Scientist: An isoleucine near the target's C terminus meets both CDR1 and CDR3 of our nanobody. The target is the gammaproteobacterial UPF0225 protein SAMN02745752_01786: MNHQPIPCPCGSGKNLANCCQPLHQGEAARTPEQLMRSRYSAYVLQLADYLLDTWHPETRPKGMNFIDNPDWQKLEVLSSGQQGTRGQVHFKAWYTTPKGLRCLEEKSGFIKQKGRWYYHSGLILEP

The starting nanobody is: EVQLLESGGGEVQPGGSLRLSCAASGFTFWYLPSSWYRQAPGKQREWVSVITSNESTEYAESVKGRFTISRDNAKNTLYLQMSSLRAEDTAVYYCAKSNSTIFSRSESDITYWGQGTLVTVKP

In silico complex, binder last:
């Protein structure tokens, strides 16, 4: 009765419990896109440990900082793919500021190690 | 909109110390590499130091052992601790943020620049 499905923040059209939440709880992402969507949802939900655990050690920060975390509105995945242990996701994420709606556009790189995908790097595109 | 604002410049004797600060406002993607550049009178702007997302640091050869870059993520502030200052360190110092999590010394990869703060080392 008080059961309400929570839409996944990543915009997949699925409920959180059937989309990103299993990954937040330990399930390995099967593709770079799945990992990227789960990390976007983790930024929305401010899941610091998940973000750090899925960040490749070469580029991983020592801790998370959500002071500047914006009010994320929408994620649009433009393309994704993988070649062996390397993955790429190109996406747009919209957020609001006091001056209006803004867009983050990134080409992200991912590395697979020991059966798990990790976020490695990103190139932020500016308009 | 992102704005970077340097402070802490001023006049100092040779061998002295200064601490530069760079406060960021707006959404800055805190995990992007942050760096210091400087421009001496009549010279091209040059890279000084960088701190990366994993907090690894690198320095230009001319400042190694004398300058220390650091970052306070809770205050969204970048620092440059300068010591054993020399006349050749006189310059306008700029903070900068990259558009990539992999740092390049090329200015073409810098998305955000501060307005600069002047450091003068006097005889």

What surrounds that residue?

Colleague: It is target I124, numbering each chain sequentially rather than by an antibody scheme. Binder F29 and L32 rest against it, while CDR3 pairs with its strand through backbone hydrogen bonds. All structures and binding effects here are predictions, not laboratory measurements.

Scientist: S53L in the binder would impair recognition. True?

Colleague: True, predicted recognition is impaired, so the start remains the current lead. This CDR2 serine hydrogen-bonds to the backbone of target T59. With leucine, no reliable pose emerges, perhaps because it crowds that loop.

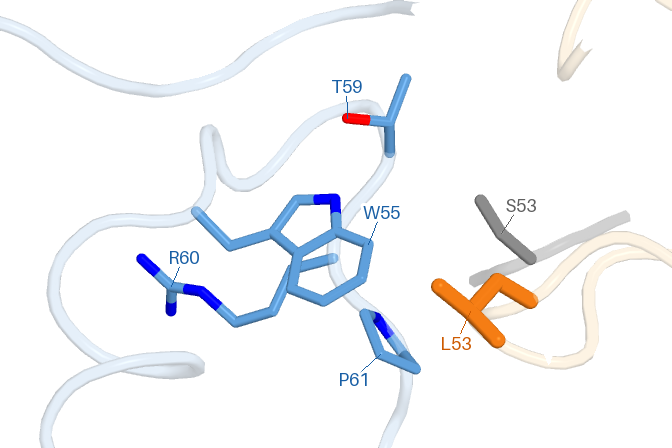
S53L on the earlier pose near target T59 and P61, with the old side chain gray, the new orange and target residues blue. Throughout, dashed lines are the polar contacts of just the one model drawn; the text counts only contacts that most of the models share.

Scientist: Is binding preserved, improved or reduced following L32V/N99D?

Colleague: Reduced, in the prediction, with no dependable placement. Binder L32 touches target I124, and N99 pairs with that residue's backbone. Valine may fall short, or aspartate may repel target E126.

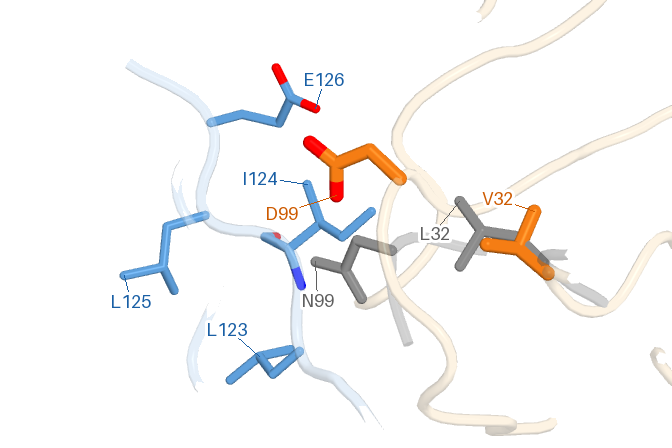
L32V/N99D on the earlier pose, beside target I124 and E126.

Scientist: Is F29Y/S100R likely to make the binder stickier?

Colleague: Yes, it is predicted stickier and becomes the current lead. Tyrosine keeps the ring's contacts with target L104 and I124. Arginine gives up serine's hydrogen bond to the target G122 backbone but stays against L123, and binder F27 now reaches target L104. Either mutation could be responsible.

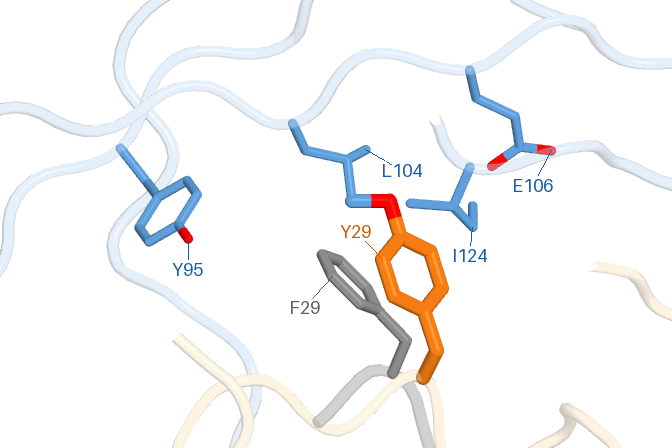
F29Y among target Y95, L104, E106 and I124.

Scientist: L32I/N99D would impair recognition. True?

Colleague: True, the predicted loss is large, and the pose is uncertain. In the current lead, L32 only grazes target I124, while N99 bonds to its backbone. Aspartate recurs, which casts suspicion on its charge, although position 32 changes both times too.

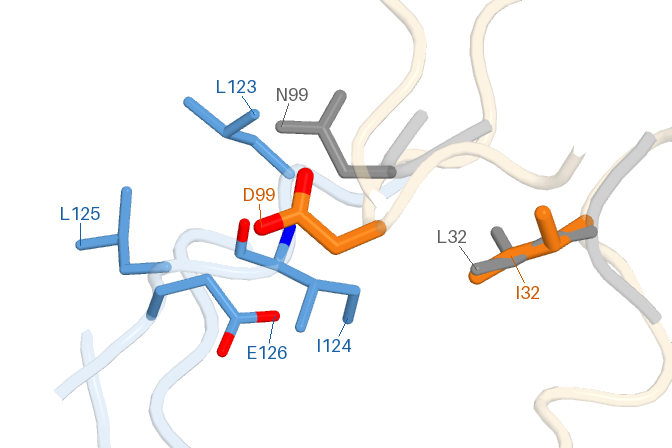
L32I/N99D on the earlier pose, along target L123 to E126.

Scientist: Does Y29M/S53R preserve, improve or reduce binding?

Colleague: It reduces predicted binding, and the binder shifts. Methionine loses tyrosine's hold on target L104 and I124, while arginine lies against target W55 instead of bonding to T59. Binder Y31 picks up target L104, E106 and I124, but binder F27 and W30 shed contacts, apparently a poor exchange.

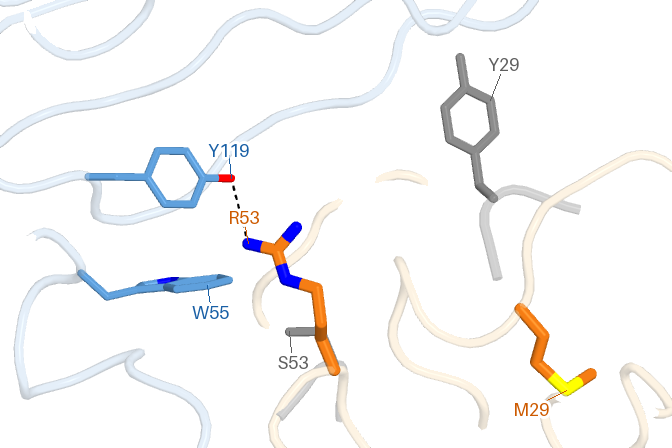
Y29M/S53R near target W55 and Y119, with the old binder laid onto the new pose.

Scientist: Would S53Y/I102V make it stickier?

Colleague: No, it is predicted far less sticky, with no settled pose. Binder I102 only brushes target T59, H120 and S121, so I suspect the large ring replacing serine beside T59, though this design cannot isolate it.

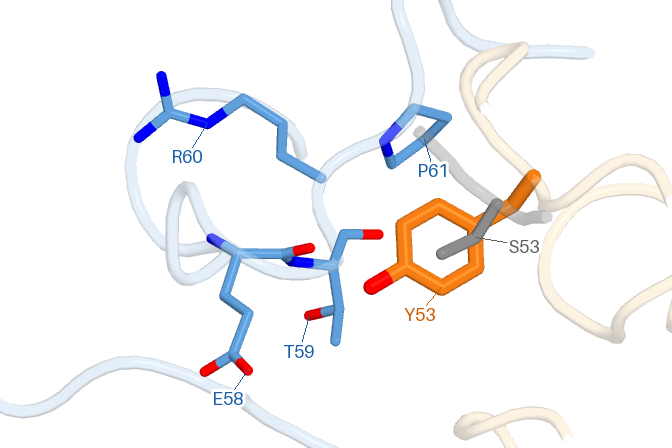
S53Y on the earlier pose, beside target E58 to P61.

Scientist: Y29F/W30F would impair recognition. True?

Colleague: True, severely, and the prediction cannot place the binder reliably. Binder W30 covers target P61, M64 and N65 and hydrogen-bonds to the N65 backbone. Phenylalanine is smaller and lacks that donor, which may matter. Removing the binder's Y29 hydroxyl near target L104 could contribute too.

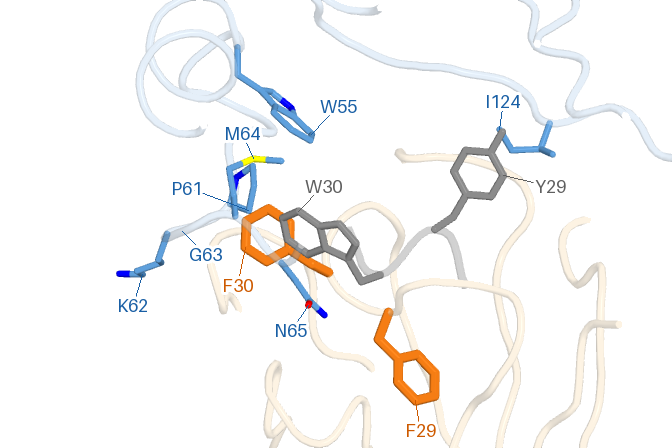
Y29F/W30F on the earlier pose, with target P61, M64, N65 and I124.

Scientist: Is binding preserved, improved or reduced following N99R?

Colleague: Improved, as modelled, making this the current lead. Arginine keeps the backbone pairing with target I124 and adds contact with L123, probably through its long aliphatic stem. Binder S53 trades its target T59 bond for contact with P61, and binder W30 and N73 lose their hydrogen bonds to target N65, so those bonds seem dispensable.

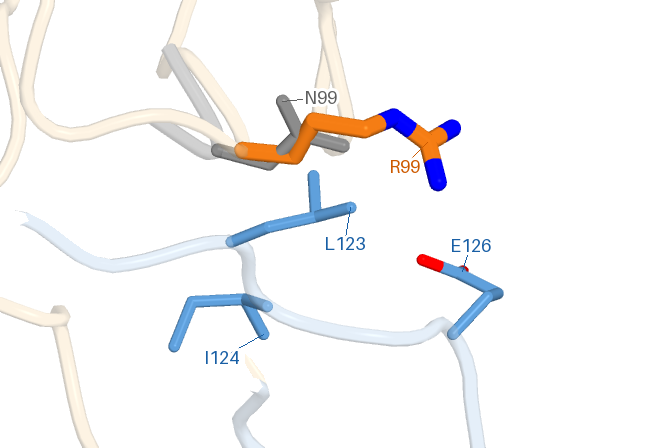
N99R beside target L123, I124 and E126.

Scientist: Is F27G/E55T likely to make it stickier?

Colleague: No, expected binding is much weaker, with no trustworthy pose. Binder F27 nestles among target D68, P70, W72 and Y95, and binder E55 lies against target K62. Glycine removes the ring and threonine removes a complementary charge, and either loss could hurt.

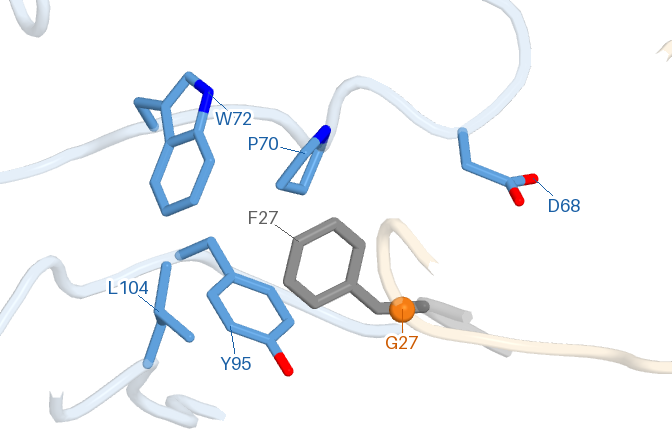
F27G on the earlier pose, among target D68, P70, W72 and Y95.

Scientist: R100T/T111A would impair recognition. True?

Colleague: Not true; predicted recognition stays about steady, and neither mutation is kept. Threonine touches target L123 as arginine does, and position 111 still skims target E126. Binder N54 loses its bond to the target E58 backbone. Position 100 apparently needs no positive charge.

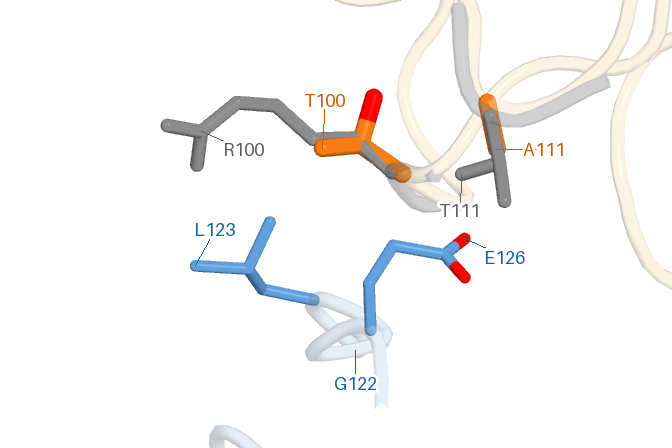
R100T/T111A near target G122, L123 and E126.

Scientist: Does Y31L/T101V preserve, improve or reduce binding?

Colleague: It sharply reduces computed binding, leaving the pose unresolved. Binder Y31 leans on target W55 and hydrogen-bonds to E106, while binder T101 bonds to the target G122 backbone through both backbone and side chain. Both mutations remove a hydroxyl, possibly leaving polar partners unsatisfied.

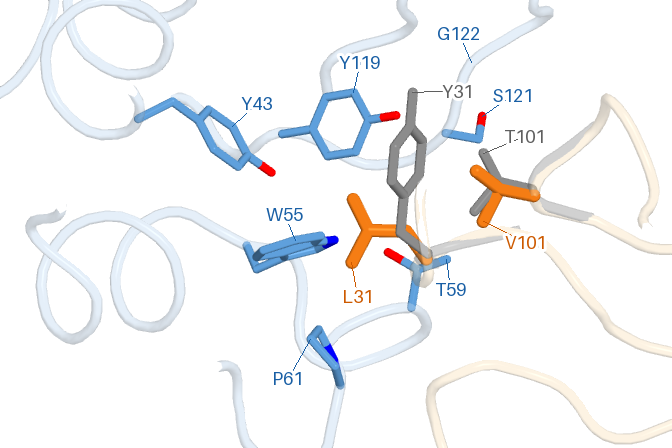
Y31L/T101V with target W55, S121 and G122.

Scientist: Would Y29M/R100P make it stickier?

Colleague: No, it is predicted much less sticky and has no convincing placement. Methionine removes the ring lying on target L104 and I124. Proline, replacing arginine against target L123, may distort the CDR3 backbone where it pairs with the strand.

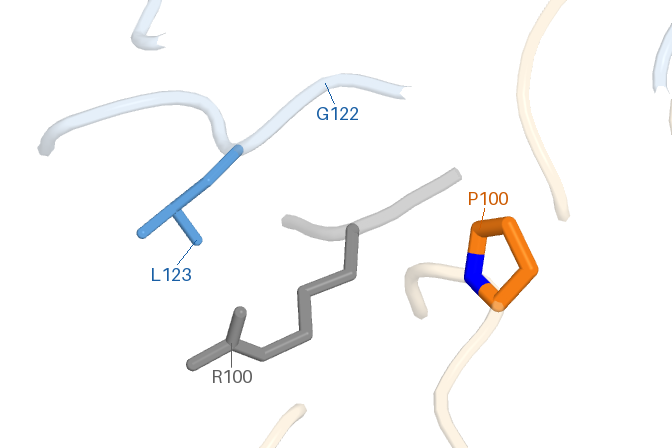
R100P on the earlier pose, beside target G122 and L123.

Scientist: S53A/T111L would impair recognition. True?

Colleague: Not true; predicted recognition improves, and this becomes the current lead. Alanine keeps serine's contact with target P61. Leucine settles against target I124 and E126, whereas threonine hardly reaches E126. New hydrogen bonds join binder R99 to the target I124 backbone and binder Y112 to target E126. Leucine's added packing is a plausible cause, but alanine may share the credit.

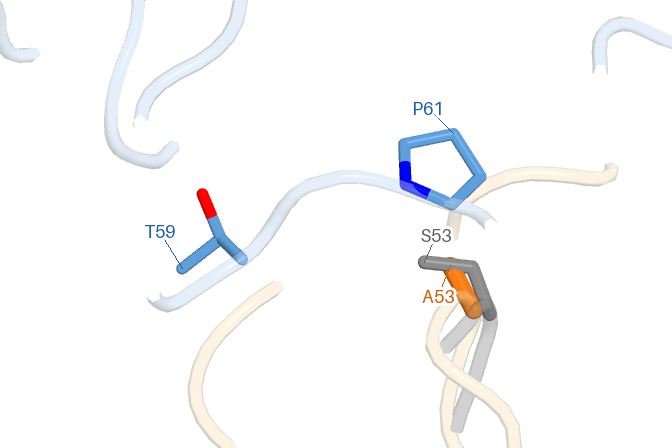
S53A beside target T59 and P61.

Scientist: Is binding preserved, improved or reduced following T28N/I102L?

Colleague: Roughly preserved in the prediction, so the current lead stands. Asparagine loses threonine's faint touch on target D68, leucine sits more firmly on target H120, and binder T101 gains contact with target T59. Both mutated positions look peripheral.

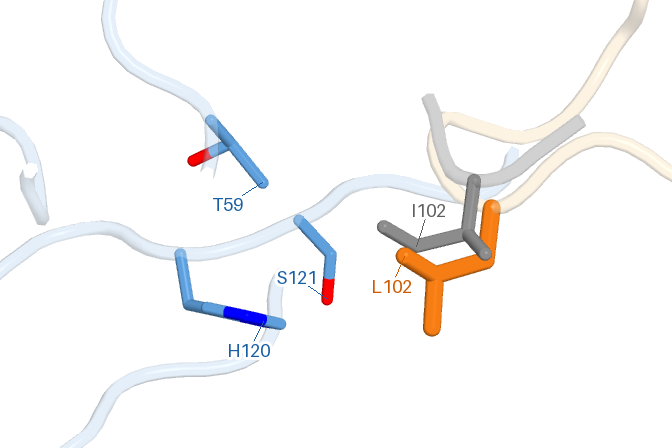
I102L near target T59, H120 and S121.

Scientist: Is T101R/L111V likely to make it stickier?

Colleague: No, modelled binding falls steeply, and no clear pose remains. Binder T101 fits against target S121 and G122, where arginine may be too long and would sacrifice the hydroxyl's bond. Valine may also lack leucine's reach toward target I124 and E126.

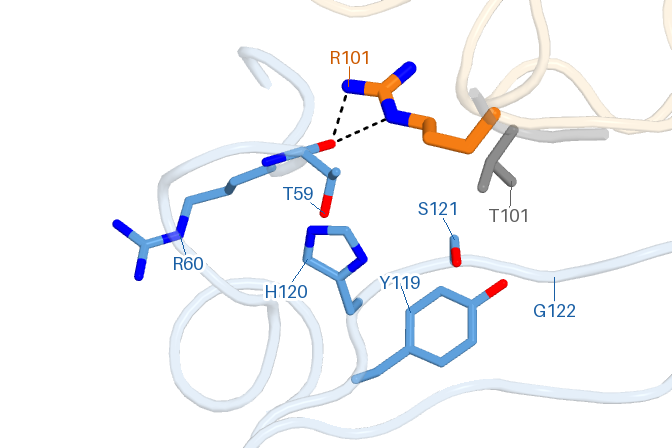
T101R among target T59, Y119, S121 and G122.

Scientist: L32W would impair recognition. True?

Colleague: True, predicted recognition is greatly impaired, with the binder's position in doubt. Leucine rests on target I124, which binder Y29 and L111 also touch, so there is probably no room for an indole.

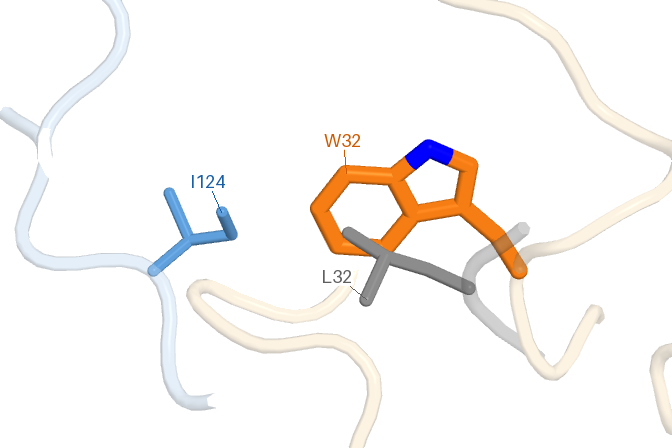
L32W on the earlier pose, beside target I124.

Scientist: Does Y29F/R99K preserve, improve or reduce binding?

Colleague: It reduces predicted binding, despite new hydrogen bonds to target N65. Phenylalanine still contacts target L104 and I124. Lysine retains the strand pairing and target L123 contact, but loses arginine's side-chain bonds to the target I124 and E126 backbone. That suggests the guanidinium group matters, though the missing tyrosine hydroxyl might too.

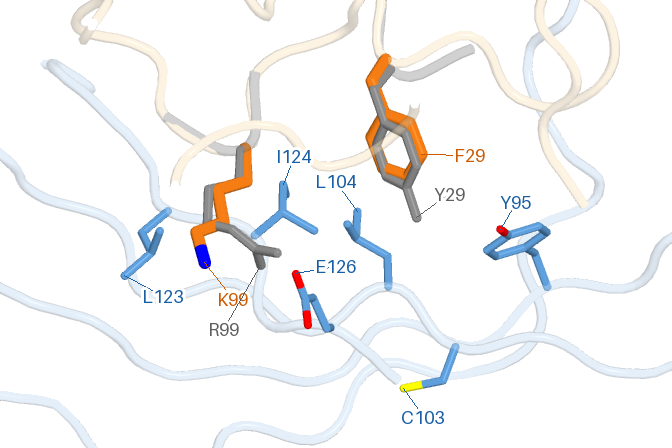
Y29F/R99K with target L104, L123, I124 and E126.

Scientist: Would R99W make it stickier?

Colleague: No, it is predicted far less sticky. Tryptophan also keeps the pairing and target L123 contact while losing those side-chain bonds. Here the mutation stands alone, so bulk seems no substitute for arginine's hydrogen bonding or charge.

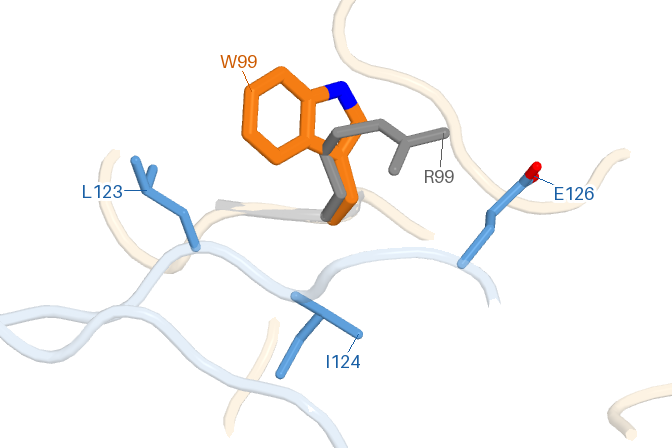
R99W beside target L123, I124 and E126.

Scientist: Which design comes out best overall?

Colleague: The one carrying F29Y/S53A/N99R/S100R/T111L. Its predicted binding is far better than the start's, and its interface is confidently modelled: EVQLLESGGGEVQPGGSLRLSCAASGFTYWYLPSSWYRQAPGKQREWVSVITANESTEYAESVKGRFTISRDNAKNTLYLQMSSLRAEDTAVYYCAKSRRTIFSRSESDILYWGQGTLVTVKP

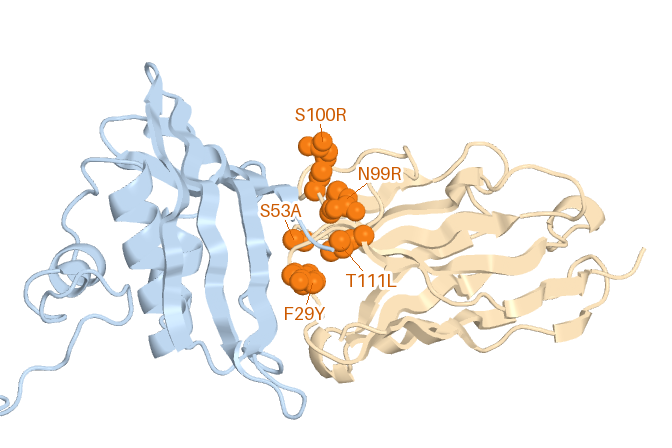
The final complex, with the target pale blue, the binder pale orange and side chains differing from the start as orange spheres.

Scientist: What does this target want from a binder?

Colleague: The predictions favor a CDR3 paired with the target's G122 to I124 strand, with binder R99 and T101 adding side-chain hydrogen bonds to the target backbone. Around target I124, they favor a ring at binder position 29 and leucines at 32 and 111. Other CDR1 aromatics extend the interface: F27 against target W72 and Y95, W30 against target P61 and M64, and Y31 against target W55 and E106. Binder position 53 does best small, while 28, 100 and 102 tolerate some change.

They disfavor bulk at 53, tryptophan at 32 or 99 and, on the less certain evidence of paired mutations, aspartate or lysine at 99, proline at 100, replacing T101 and shrinking the CDR1 aromatics.